The target is ABC-three component system middle component 6, from Bacillales.

Target sequence: MDFFHLSKHQAVEENILVSSKIIYELLKSSMHIDELFLEYAHSRNLILSLNIERILYLSLAFLYSVNKVEITNNMVRRA

Starting nanobody, numbered sequentially along the chain: QVQLQESGGGLVQAGGSLRLSCAASGTLSGINLMGWYRQAPGKERELVASIFADGIAFYADSVKGRFTISRDNAKNTVYLQMNSLKPEDTAVYYCAVILVPIGRYRGGNAYWGQGTQVTVSS

Here is the predicted structure of the unmutated complex.
Amino acid sequence: MDFFHLSKHQAVEENILVSSKIIYELLKSSMHIDELFLEYAHSRNLILSLNIERILYLSLAFLYSVNKVEITNNMVRRA
Amino acid sequence: QVQLQESGGGLVQAGGSLRLSCAASGTLSGINLMGWYRQAPGKERELVASIFADGIAFYADSVKGRFTISRDNAKNTVYLQMNSLKPEDTAVYYCAVILVPIGRYRGGNAYWGQGTQVTVSS
């Protein structure tokens, strides 16, 4: 039985949902994607890596897909 | 331009199963989600499940454990396996492709199928 593989897959989805919530809370006003990602990294005490940036892009895609954000010219705002 | 062709809806008894399919014509580029939304009469359209090209999937709480979304990137096709169906699942199910306007992909858009009726009788 491979509990680590199942847990690993679930953790990835949970990380995106957690990141989405944090991103949404950071959006008190319209922000450029670069600014938003740096604020996310700062708030989480993280260094922006390629893996973290990928998770953040997926988080924005999720929020966009459920109409929680609007994205225009790399500016993001709550919908 | 993306066009969507849905299939697999119908009438089923409670506790039964259905499998929905949706094929997208055209090329999907950038960050995109394929998924299923549903709308019951008098209700707003809601997300049922969505999936990224790499297989990361999201589900509405009401369908977790009963529905499974999957995606065949070579065929640009998304599937929804619906098990343990309940009368509350009765709705028109819409396939969707969401192109996210991030980076070079400025033309973000949502493409929708025409919908397929799923009716679950008690």

Every structure and every change in binding described here is a computed prediction, not a measurement.

## Round 1: L33K and A57W

Predicted binding verdict for L33K with A57W in the binder: worsened. In the parent sequence, the best design so far, L33 in CDR1 grazes target A61, F62 and S65, while A57 in CDR2 brushes target E13. The variant cannot be placed reliably on the target. A charge beside nonpolar residues or the bulk of tryptophan could be responsible.

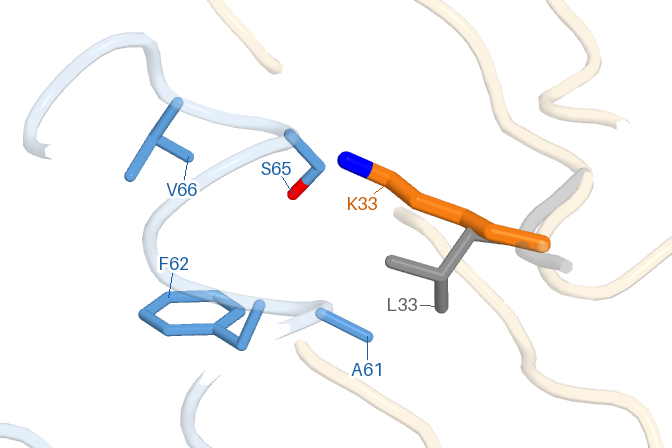
L33K near target A61, F62, S65 and V66, overlaid on the parent's pose, with the old side chain gray, the new one orange and target residues blue. These views use one predicted model apiece and draw its polar contacts as dashes; some don't hold up in repeat predictions, and the text doesn't count them.

## Round 2: V100A

If V100A is tested, it is expected to come out behind the parent sequence. V100 in CDR3 rests against target A61 and Y64, and with alanine the binding position becomes uncertain. The smaller side chain probably leaves nonpolar surface uncovered.

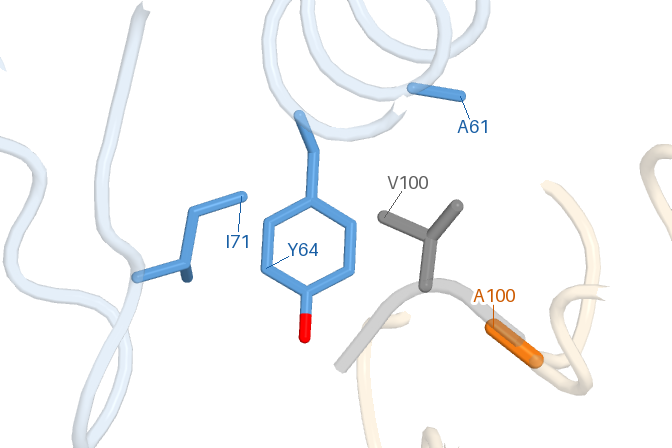
V100A overlaid on the parent's pose, near target A61, Y64 and I71.

## Round 3: D54E

It would seem that D54E leaves predicted affinity higher. Both acids form a salt bridge from CDR2 to target R54. Glutamate is one carbon longer and may reach the arginine more comfortably. D54E is carried forward.

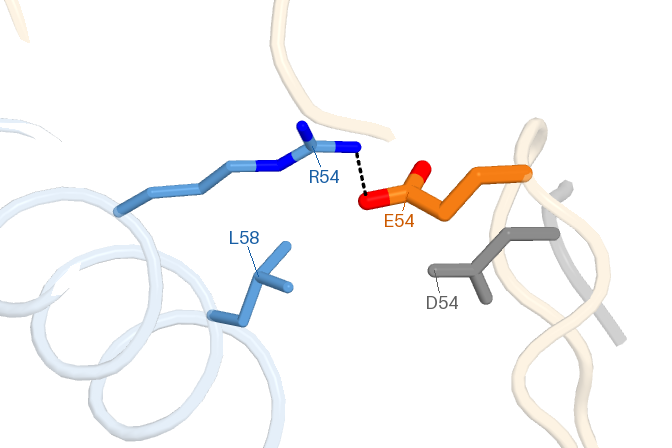
D54E beside target R54 and L58.

## Round 4: F58G

When F58G is introduced into the parent sequence, modelled binding is greatly weakened. The CDR2 ring lies against target E13, I16, L17 and F62, a mostly hydrophobic patch. Glycine has no side chain to cover it, which may be why no dependable complex emerges.

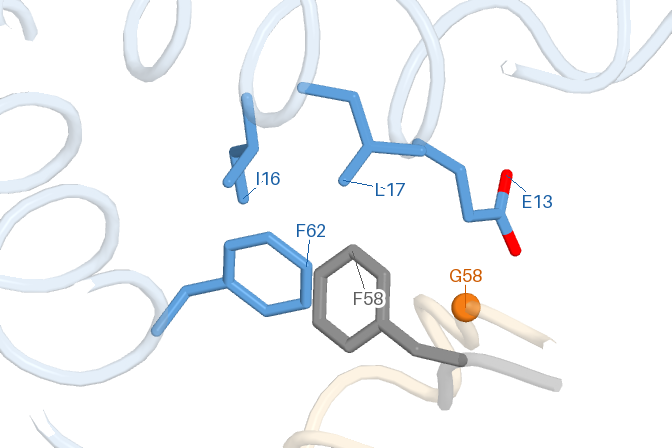
F58G with target E13, I16, L17 and F62.

## Round 5: F52L

Predicted verdict for F52L: weaker binding. F52 in CDR2 meets target L58 and A61, but leucine keeps only L58. Binder G103 also loses its backbone hydrogen bond to target N74. Hydrophobicity alone appears insufficient here, and the ring's shape seems to matter.

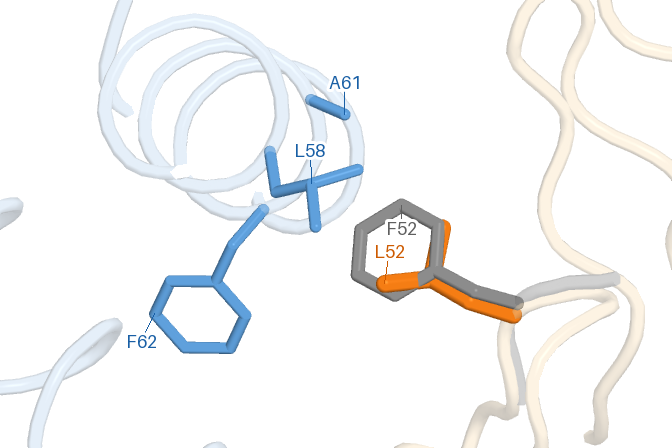
F52L beside target L58, A61 and F62.

## Round 6: F52Y and G103S

Tested together, F52Y and G103S should fall far behind the parent sequence in predicted binding. The variant has no trustworthy placement. Tyrosine adds a hydroxyl near nonpolar target L58 and A61, while serine adds a side chain where the CDR3 backbone bonds to target N74. Either could be costly.

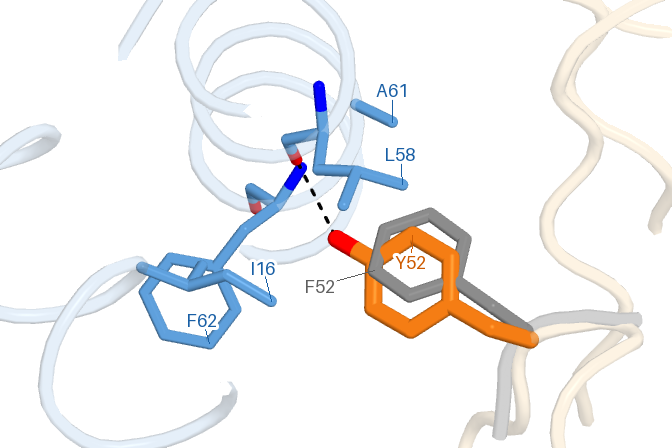
F52Y among target I16, L58, A61 and F62.

## Round 7: G103T

G103T would seem to leave modelled affinity lower. The backbone hydrogen bond to target N74 survives, but the neighboring binder residue I102 loses contact with target I33 and L60. Glycine may allow a loop shape that branched threonine resists.

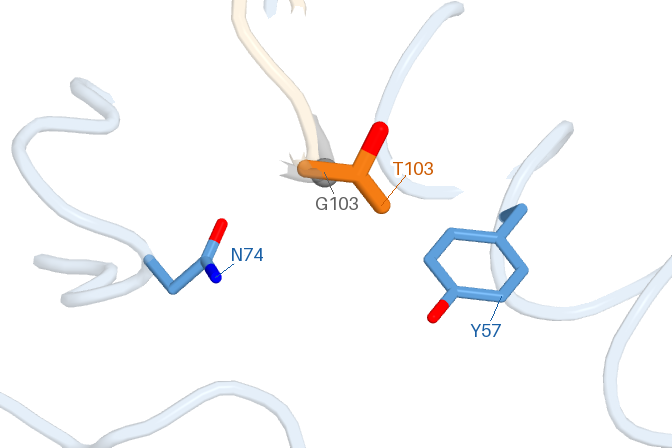
G103T near target Y57 and N74.

## Round 8: F58H

When F58H enters the parent sequence, binding is predicted to weaken sharply. Phenylalanine covers target E13, I16, L17 and F62, whereas the histidine variant has no clear binding position. Histidine is also a ring, but is probably too small and polar for this patch.

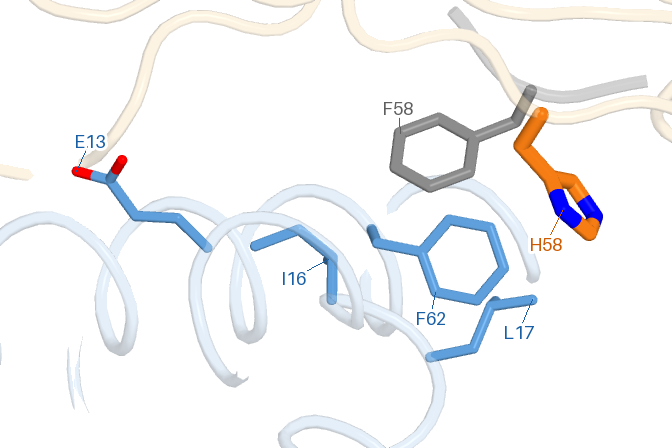
F58H with target E13, I16, L17 and F62.

## Round 9: I56V and G103P

Computed binding verdict for I56V with G103P: worsened. Valine shortens a CDR2 side chain that sits against target V12, E13 and I16. Proline stiffens the backbone where G103 bonds to target N74. The resulting complex is too uncertain to read, and the two effects cannot be separated.

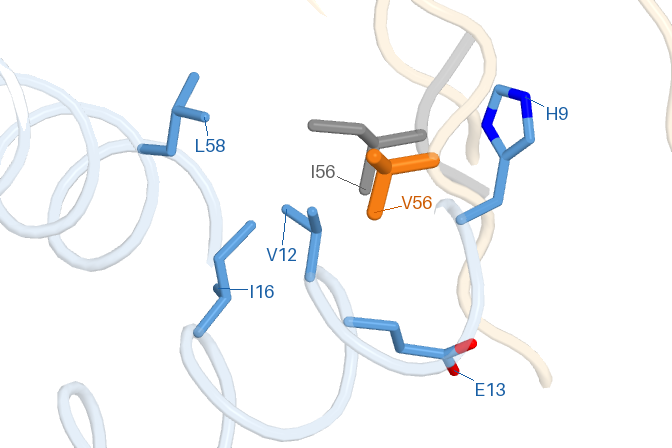
I56V near target H9, V12, E13, I16 and L58.

## Round 10: G108A

If G108A is tested, it is predicted to come out ahead of the parent sequence. Glycine at this CDR3 position only skims target Y64. Alanine nestles against Y64 and I71, and its backbone hydrogen-bonds to that of I71.

The whole binder also shifts. Its I31 gains target L58, and its R106 gains target I33 and a salt bridge to target D34. In exchange, binder L33 eases off target A61, and binder V100 and P101 leave Y64. The benefit may therefore come from the new seating as well as the added methyl group. G108A is carried forward.

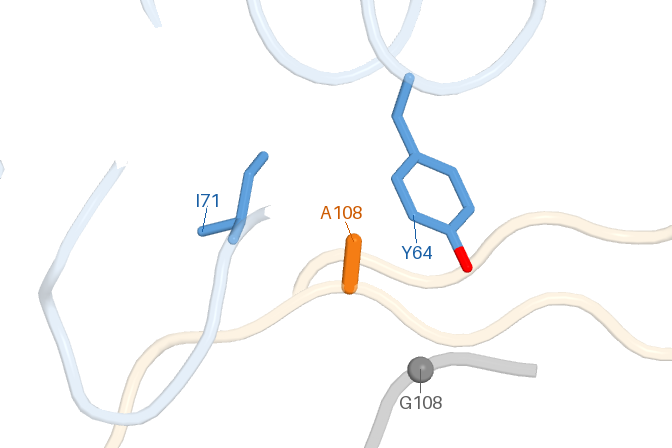
G108A beside target Y64 and I71.

## Round 11: Y105N and A110S

Y105N with A110S would seem to raise predicted affinity. In CDR3, Y105 lightly brushes target N73 and N74, and asparagine brushes only N74. Binder residue 110 lies against target Y64 as either alanine or serine. These contacts do not explain the gain, and neither mutation can be credited alone. Both join the parent sequence.

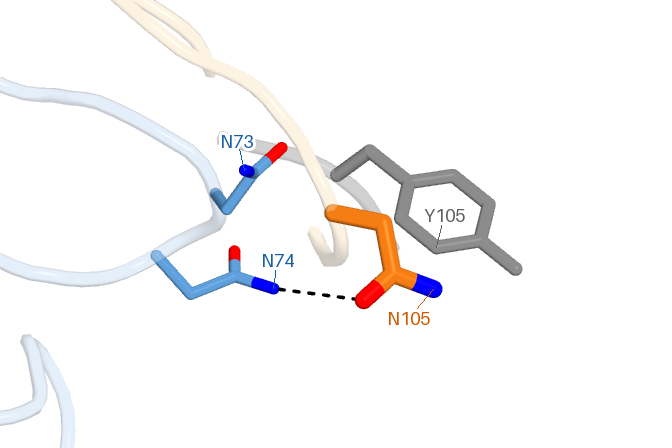
Y105N near target N73 and N74.

## Round 12: I31A

When I31A is introduced, computed binding is weakened. Alanine in CDR1 still reaches target Y57 and L58, as isoleucine does. Binder F52 even gains target I16, and binder V100 gains Y57. The contacts alone do not account for the loss, though alanine presumably buries less hydrophobic surface.

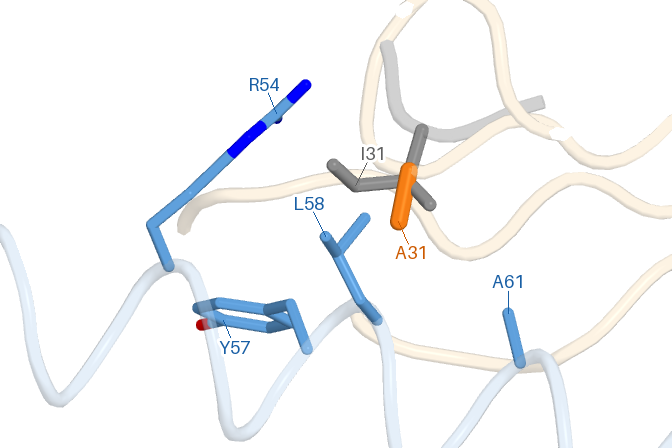
I31A among target R54, Y57, L58 and A61.

## Round 13: L33R and F52Y

Predicted binding verdict for L33R with F52Y: much worsened. The parent's L33 lies just within reach of target A61, F62 and S65, and its F52 presses against target L58 and A61. The variant cannot be positioned with confidence. Both mutations bring polar groups to a largely nonpolar surface, a plausible cause, but F52Y is again not tested alone.

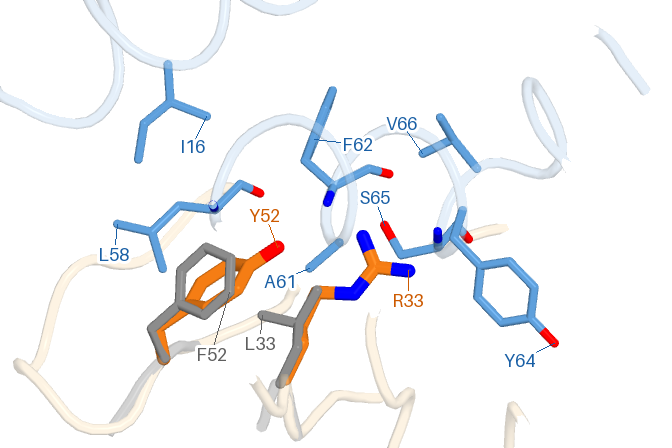
F52Y and L33R overlaid on the parent's pose, near target I16, L58, A61, F62, Y64, S65 and V66.

## Round 14: L33V and F58S

If L33V and F58S are tested together, they are expected to trail the parent sequence by a wide margin. No reliable binding arrangement is found. Valine trims a side chain that makes only light contact, while serine removes the ring covering target E13, I16, L17 and F62. Rounds 4 and 8 make F58S the likelier cause, without clearing L33V.

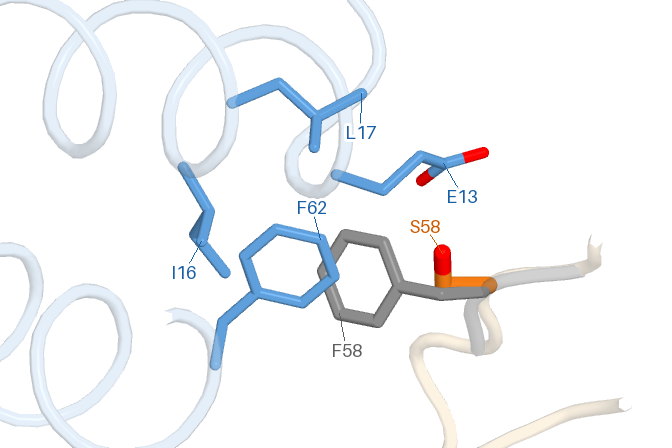
F58S overlaid on the parent's pose, near target E13, I16, L17 and F62.

## Round 15: V100F and G107S

It would seem that V100F with G107S leaves modelled affinity higher. The parent's V100 rests only on target A61, while phenylalanine spreads across target I33, Y57, L60, A61 and I71. It appears to fill a hydrophobic hollow, consistent with the loss on shrinking this residue in round 2.

Farther along CDR3, G107 grazes target I71 and T72, whereas serine hydrogen-bonds to the backbone of target N73. This round cannot apportion the gain, and both mutations are carried forward.

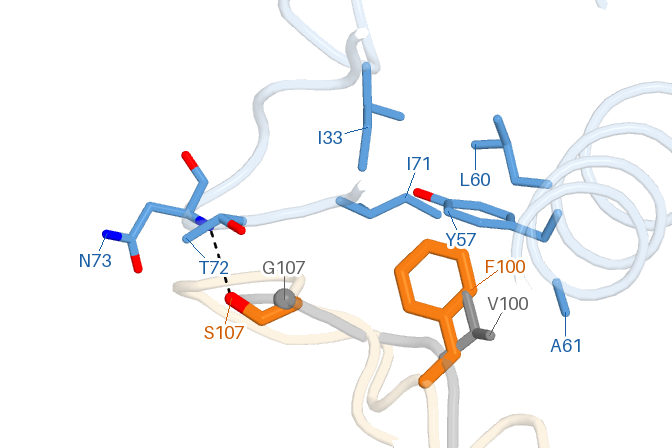
V100F and G107S with target I33, Y57, L60, A61, I71, T72 and N73.

## Round 16: F58G

When F58G is introduced into the updated parent sequence, predicted binding is weakened. Contact with target E13, I16, L17 and F62 disappears, leaving only a faint brush with target F3 and F4. The penalty is milder than in round 4, perhaps because the remodelled CDR3 now helps hold the binder in place.

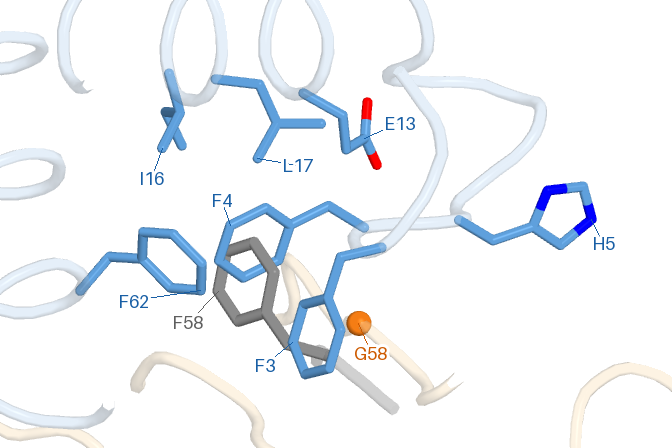
F58G with target F3, F4, H5, E13, I16, L17 and F62.

## Round 17: R106L

Modelled binding verdict for R106L: severely worsened. In CDR3, R106 lies along target I33, Y57 and N74, forms a salt bridge with target D34, and hydrogen-bonds to Y57 and N74.

Leucine touches target Y57 and I71 and makes backbone bonds to target N73 and N74, but cannot supply the salt bridge or side-chain hydrogen bonds. Binder F100 also loses target I33. The site seems to need arginine's charged tip as well as its hydrocarbon stem.

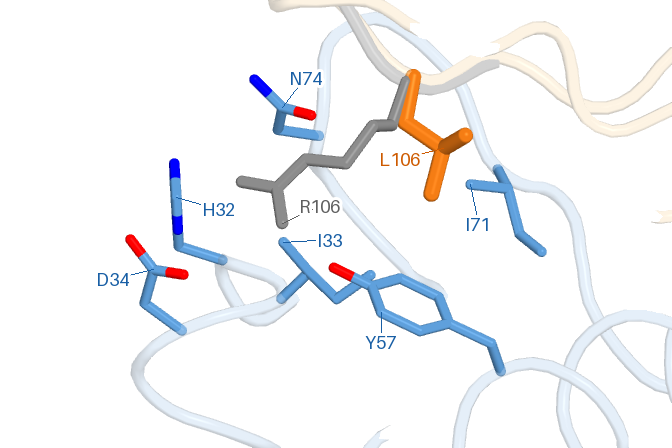
R106L among target H32, I33, D34, Y57, I71 and N74.

## Round 18: E54V and F100M

Tested as a pair, E54V and F100M are predicted to finish behind the parent sequence. Valine gives up the salt bridge and only just reaches target R54. Methionine retains target Y57, L60, A61 and I71 but misses target I33. Either loss could explain the result.

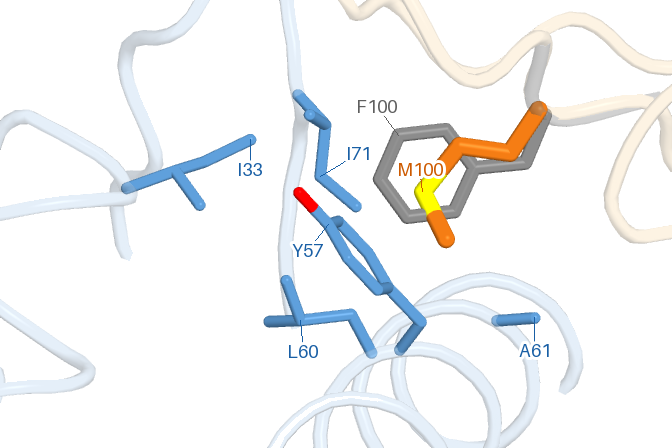
F100M with target I33, Y57, L60, A61 and I71.

## Round 19: S107G

S107G would seem to leave predicted affinity about where it was. Glycine gives up the hydrogen bond to the backbone of target N73 and returns to skimming target I71 and T72. That bond apparently adds little, which points to V100F as the source of the gain in round 15. The parent sequence keeps S107.

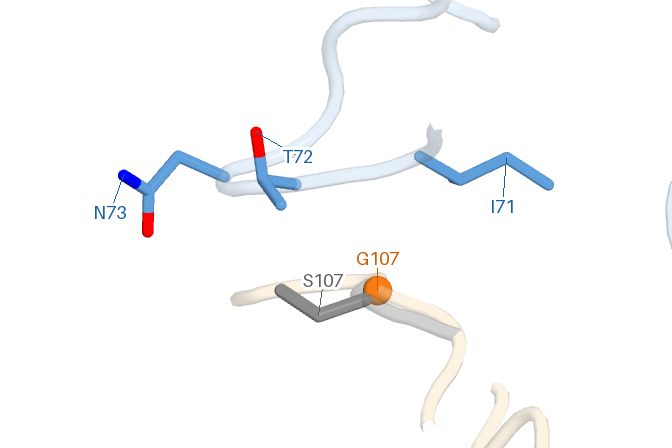
S107G beside target I71, T72 and N73.

## The resulting design

The best design overall is the one from round 15, carrying D54E, V100F, Y105N, G107S, G108A and A110S. It is predicted to bind far better than the starting nanobody, with a confidently modelled interface.

Final sequence: QVQLQESGGGLVQAGGSLRLSCAASGTLSGINLMGWYRQAPGKERELVASIFAEGIAFYADSVKGRFTISRDNAKNTVYLQMNSLKPEDTAVYYCAVILFPIGRNRSANSYWGQGTQVTVSS

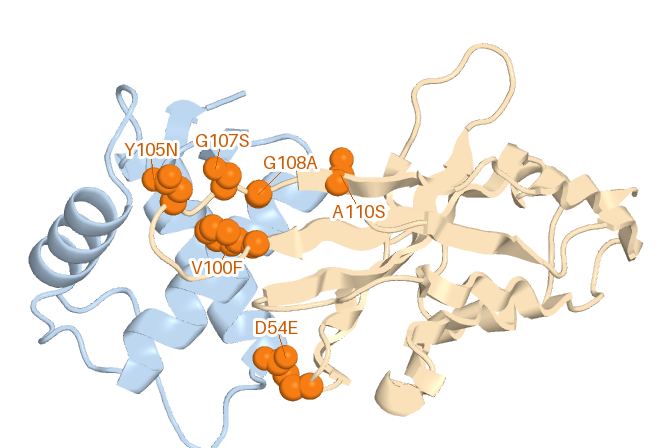
The final complex, with the target pale blue, the binder pale orange and side chains that differ from the start as orange spheres.

## What this target wants

The predictions favor broad hydrophobic coverage of the target's helices. Phenylalanine suits binder position 58 over target I16, L17 and F62, position 52 against target L58 and A61, and position 100 in the hollow lined by target I33, Y57, L60, A61 and I71. Isoleucine is preferred to alanine at binder position 31, beside target Y57 and L58.

They also favor matched charges, with glutamate at binder position 54 facing target R54 and, especially, arginine at position 106 facing target D34. Alanine at binder position 108 fits against target Y64 and I71 while pairing with the I71 backbone. Binder position 107 accepts serine or glycine about equally.

The predictions argue against shrinking the phenylalanines, making binder position 58 polar, or putting a purely hydrophobic residue in place of binder R106. Glycine looks safest at binder position 103. Positive charge at binder position 33 and tyrosine at 52 also look unfavorable, though that evidence comes only from paired mutations.